The target is the EthD domain-containing protein from Cylindrobasidium torrendii FP15055 ss-10.

Target sequence: MPDSSTLPTDTTWPVPPKSSRARLLLFVRRKPGLSKEEFREYYYKHHVPSMLAIMPEPKYLKFHLMEINDEINALLESRGAETLKGYDNVMLVEAASWEDLFKIRNDEAFYKARMEDEARFIDVPSVPLPLISIPFLDD

Starting nanobody (VHH), numbered sequentially like the target: QLQLVESGGGLVQAGGSMRLSCAASGFTNLDGMGWHRQAPGKQRELVAKIADEYAFYDDSVKGRFTISRDNTKNTVYLQMNSLKVEDTAVYYCAAIVYESRRVNNYWGQGTQVTVSS

Every structure and binding effect described here is predicted by computation rather than measured.

The first variant, K49->Y in the binder's CDR2, scores far below the starting design. The lysine rests against target I54 and hydrogen bonds to the backbone of target M55, whereas the tyrosine variant cannot be placed reliably. A rigid ring probably cannot reach that backbone as a slender, flexible lysine does.

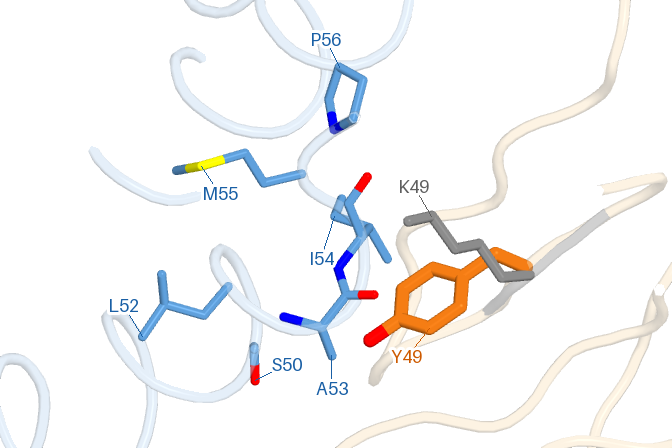
K49->Y laid onto the earlier pose near target I54 and M55, with the old side chain gray, the new one orange and target residues blue. Throughout, dashed lines are the polar contacts of just the one model drawn; some don't hold up in repeat predictions, and the text doesn't count them.

The pair Y54->H/Y98->Q is predicted to be severely damaging. Binder Y54 lies against target M51, A113 and D117 and hydrogen bonds to D117 and R120, while Y98, in CDR3, covers target L52. With both tyrosines replaced, no dependable binding mode emerges, and the loss cannot be assigned to either mutation.

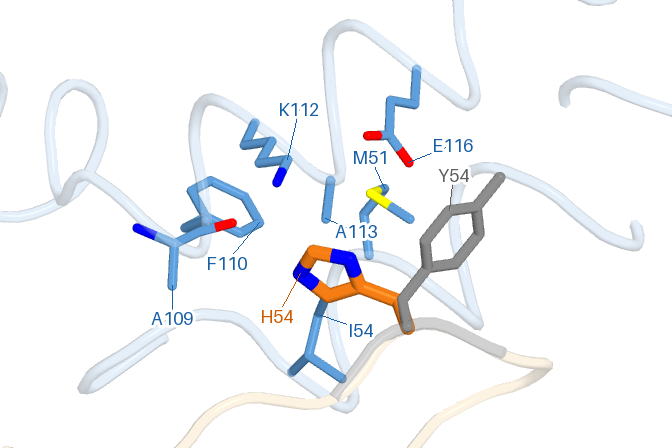
Y54->H laid onto the earlier pose, among target M51, I54 and A113.

Y54->N, made alone, also scores far below the start and leaves the binder's position uncertain. Asparagine can form hydrogen bonds, but it is probably too short to cover target M51 and A113 while also reaching D117 and R120.

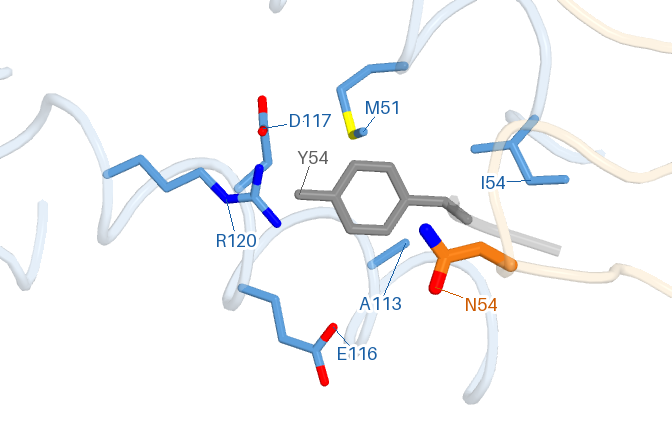
Y54->N with target M51, A113, D117 and R120.

F56->V, in CDR2, is predicted to be advantageous and becomes the current lead. The phenylalanine touches target P56, D107 and A109; valine keeps A109 and trades the other two for target I54. A compact, branched side chain may fit beside this hydrophobic helix surface more easily than a broad ring.

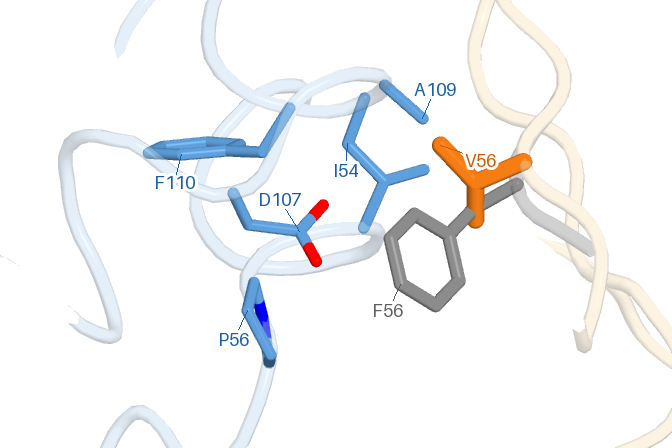
F56->V beside target I54, P56, D107 and A109.

Built on that valine design, V56->E/Y98->F scores far below the current lead. Binder V56 meets target I54 and A109, and binder Y98 meets target P49 and L52, but the variant gives no trustworthy structure to compare. A carboxylate near the target's acidic D107 could be repelled, although this pair does not separate that effect from the loss of the tyrosine hydroxyl.

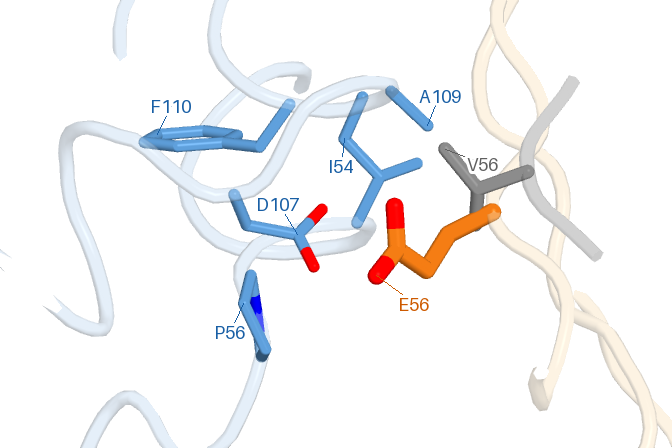
V56->E near target I54, D107 and A109.

With E53->W, in CDR2, the design scores below the current lead. The glutamate's salt bridge to target R120 gives way to an indole lying against target H46 and R120. Elsewhere, binder D52 gains a hydrogen bond to target S50, and binder Y98 loses touch with target P49. The bulky ring may be shifting the interface at a cost its new contacts do not repay.

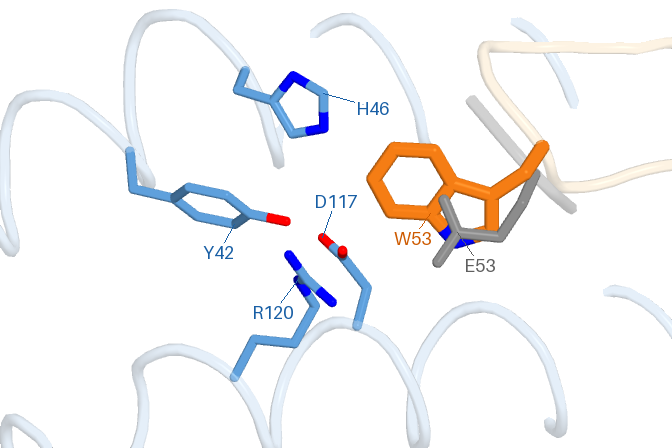
E53->W with target H46, D117 and R120.

K49->F/I50->L is predicted to be highly damaging. In the current lead, binder K49 hydrogen bonds to the backbone of target A53 and M55 and leans on I54, which binder I50 only grazes. The variant has no reliable placement. Phenylalanine's side chain cannot donate those bonds, a plausible cause, though the leucine may contribute.

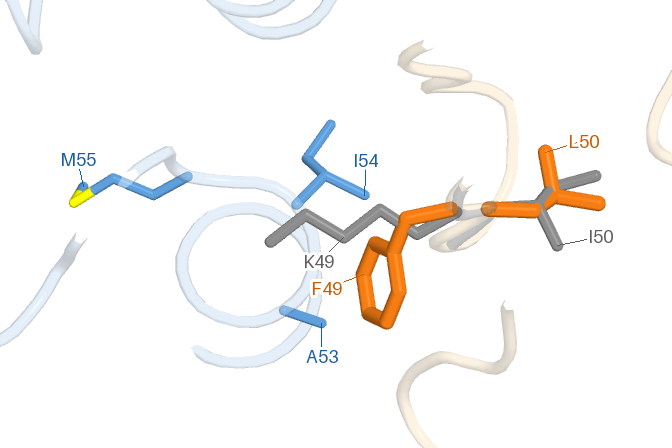
K49->F/I50->L laid onto the earlier pose beside target A53, I54 and M55.

Y54->N, now made in the V56 background, scores below the current lead. Here the tyrosine contacts target M51, A113, E116 and D117, with hydrogen bonds to R120 and to both the side chain and backbone of D117. Asparagine retains only the contact with A113. This supports the idea that the site needs both a broad surface and a polar tip with enough reach.

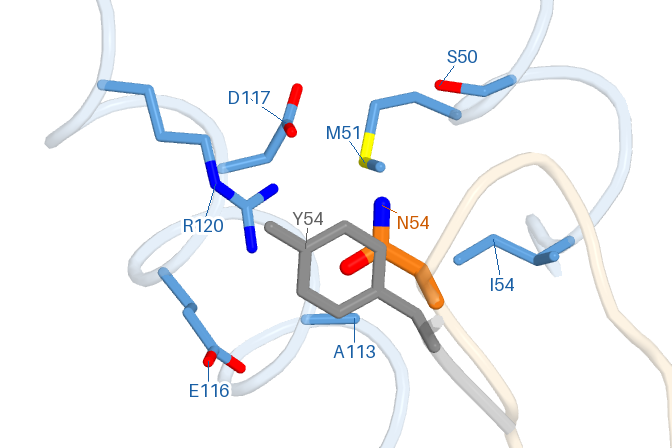
Y54->N among target M51, A113, E116, D117 and R120.

In CDR1, D31->T is predicted to be tolerated, scoring about level with the current lead, and is not carried forward. Aspartate simply rests on target P49. Threonine keeps that contact, adds a hydrogen bond to the P49 backbone and reaches target A53. Binder Y98 meanwhile loses target P49, so the gains and the loss may cancel.

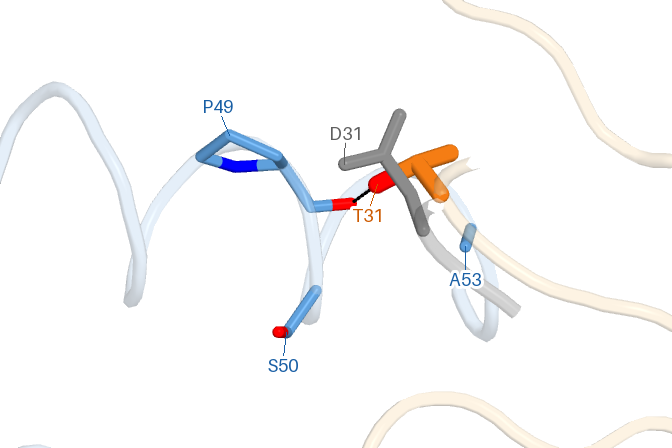
D31->T next to target P49, S50 and A53.

The combination D31->T/K49->D scores far below the current lead, and no convincing complex is modelled. Since the threonine is tolerated alone, the mutation at binder position 49 is the likely cause. Aspartate is short and negative, and it cannot donate hydrogen bonds to the backbone carbonyls of target A53 and M55 as lysine can.

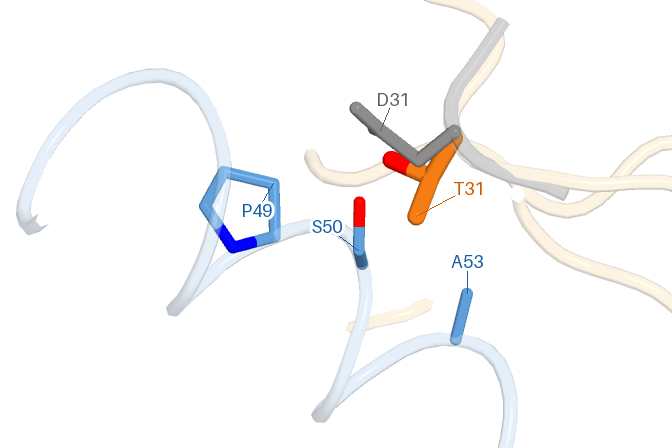
D31->T laid onto the earlier pose near target P49, S50 and A53.

D31->E is predicted to be strongly damaging. The mutation keeps the charge and adds just one methylene to a side chain resting on target P49, yet the binder can no longer be positioned with confidence. The contacts do not explain so large an effect.

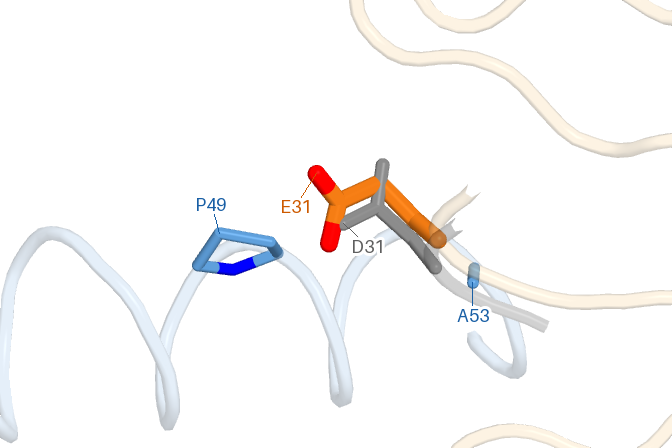
D31->E beside target P49 and A53.

Y54->K scores far below the current lead and yields no dependable pose. Lysine is long and could in principle pair with target D117. However, it lacks the flat ring that covers target M51 and A113, and it would bring a positive charge near target R120; either could account for the drop.

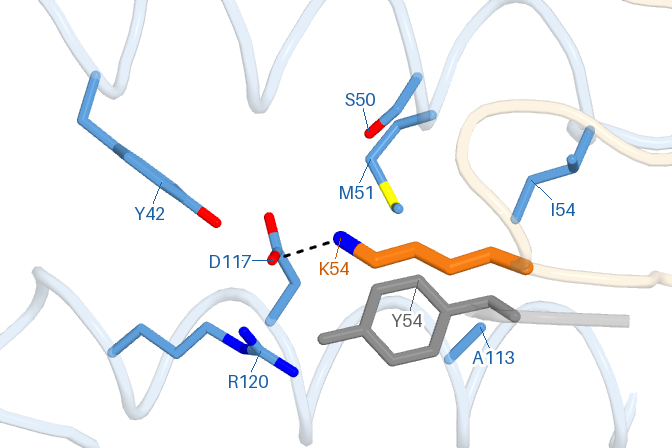
Y54->K with target M51, A113, D117 and R120.

D31->I/V56->M scores above the current lead and replaces it, so both mutations carry forward. Isoleucine extends the contact at target P49 to L52 and A53, a nonpolar stretch of helix that should suit it. Methionine keeps target I54 and exchanges A109 for P56. Binder Y54 also gains target I54, binder D52 switches its hydrogen bond from target H46 to S50, and binder Y98 loses target P49. Better hydrophobic coverage is a reasonable explanation, but neither mutation can be credited alone.

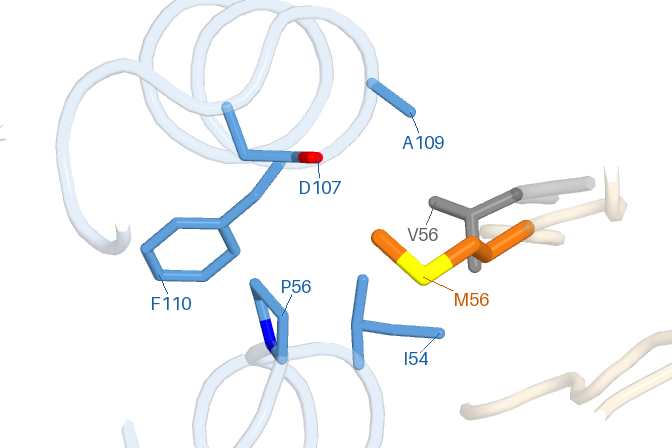
V56->M near target I54, P56 and A109.

E53->Y/Y98->F is predicted to be tolerated, with no clear change, and the current lead stays. Binder Y53 only brushes target R120, where glutamate forms a salt bridge, and binder F98 covers target L52 as the tyrosine does. Unless the two effects offset each other, neither that salt bridge nor the hydroxyl of binder Y98 seems essential.

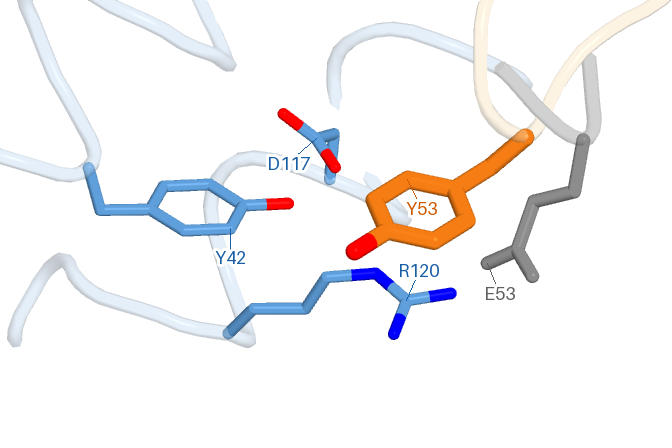
E53->Y with target Y42, D117 and R120.

M56->K is predicted to be advantageous, and this variant becomes the current lead. In place of methionine's contacts with target I54 and P56, lysine lies along target A109 and forms a salt bridge with D107. The binder's framework residue K62 gains another with target E108, while binder D52 ends up close to the like charge of target D117. Pairing with the acidic patch at D107 and E108 appears to outweigh that possible repulsion.

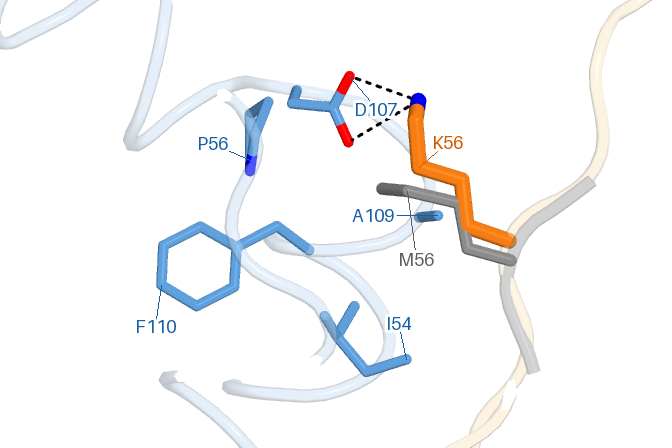
M56->K among target I54, P56, D107 and A109.

K49->F/A55->I scores far below the current lead, with no reliable complex to inspect. It removes the lysine that bonds to the backbone of target A53 and M55, and enlarges an alanine that only skims target I54 and A109. Crowding by isoleucine is possible, but the result matches every other variant lacking binder K49.

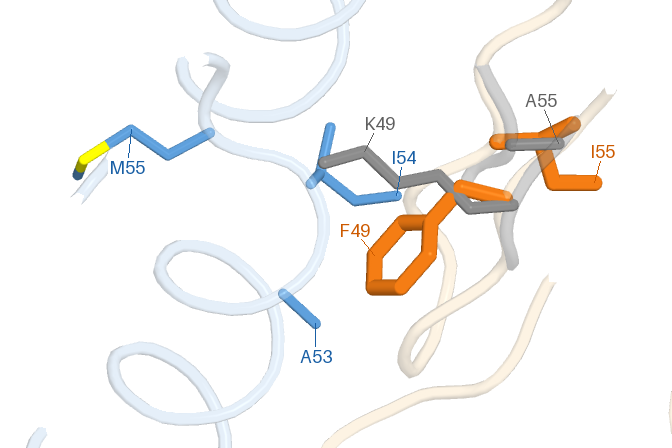
K49->F/A55->I laid onto the earlier pose by target A53, I54 and M55.

The best design of the series carries D31->I/F56->K relative to the start. It scores far above the starting nanobody, and its interface is modelled with confidence.

Its sequence is: QLQLVESGGGLVQAGGSMRLSCAASGFTNLIGMGWHRQAPGKQRELVAKIADEYAKYDDSVKGRFTISRDNTKNTVYLQMNSLKVEDTAVYYCAAIVYESRRVNNYWGQGTQVTVSS

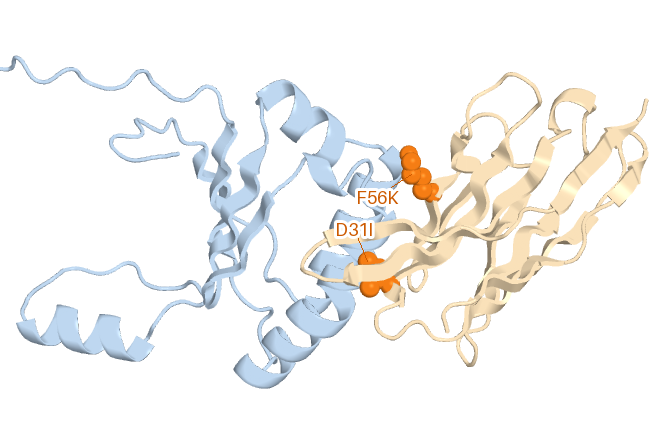
The whole final complex, with the target pale blue, the binder pale orange and the side chains that differ from the start as orange spheres.

The predictions favor a binder anchored by two CDR2 residues. At position 49 they favor lysine, whose long chain crosses target I54 and donates hydrogen bonds to the backbone of A53 and M55. At position 54 they favor tyrosine, which spans target M51, I54 and A113 and hydrogen bonds to D117. Nearby, at binder position 56, valine scores above phenylalanine, but the preferred residue is a lysine facing target D107, accompanied by binder K62 facing target E108.

Around this core, the favored design lays hydrophobic side chains over target P49, L52, A53 and P58, using I31 in CDR1 and I96, Y98 and V103 in CDR3. The evidence here is thinner, since I31 arrives with a second mutation and I96 and V103 are never varied. Binder positions 53 and 98 appear to allow some latitude, accepting tyrosine and phenylalanine together. The predictions argue against replacing binder K49 or Y54, against glutamate at 31 and tryptophan at 53, and, less certainly, against a negative charge at 56 beside the target's acidic patch.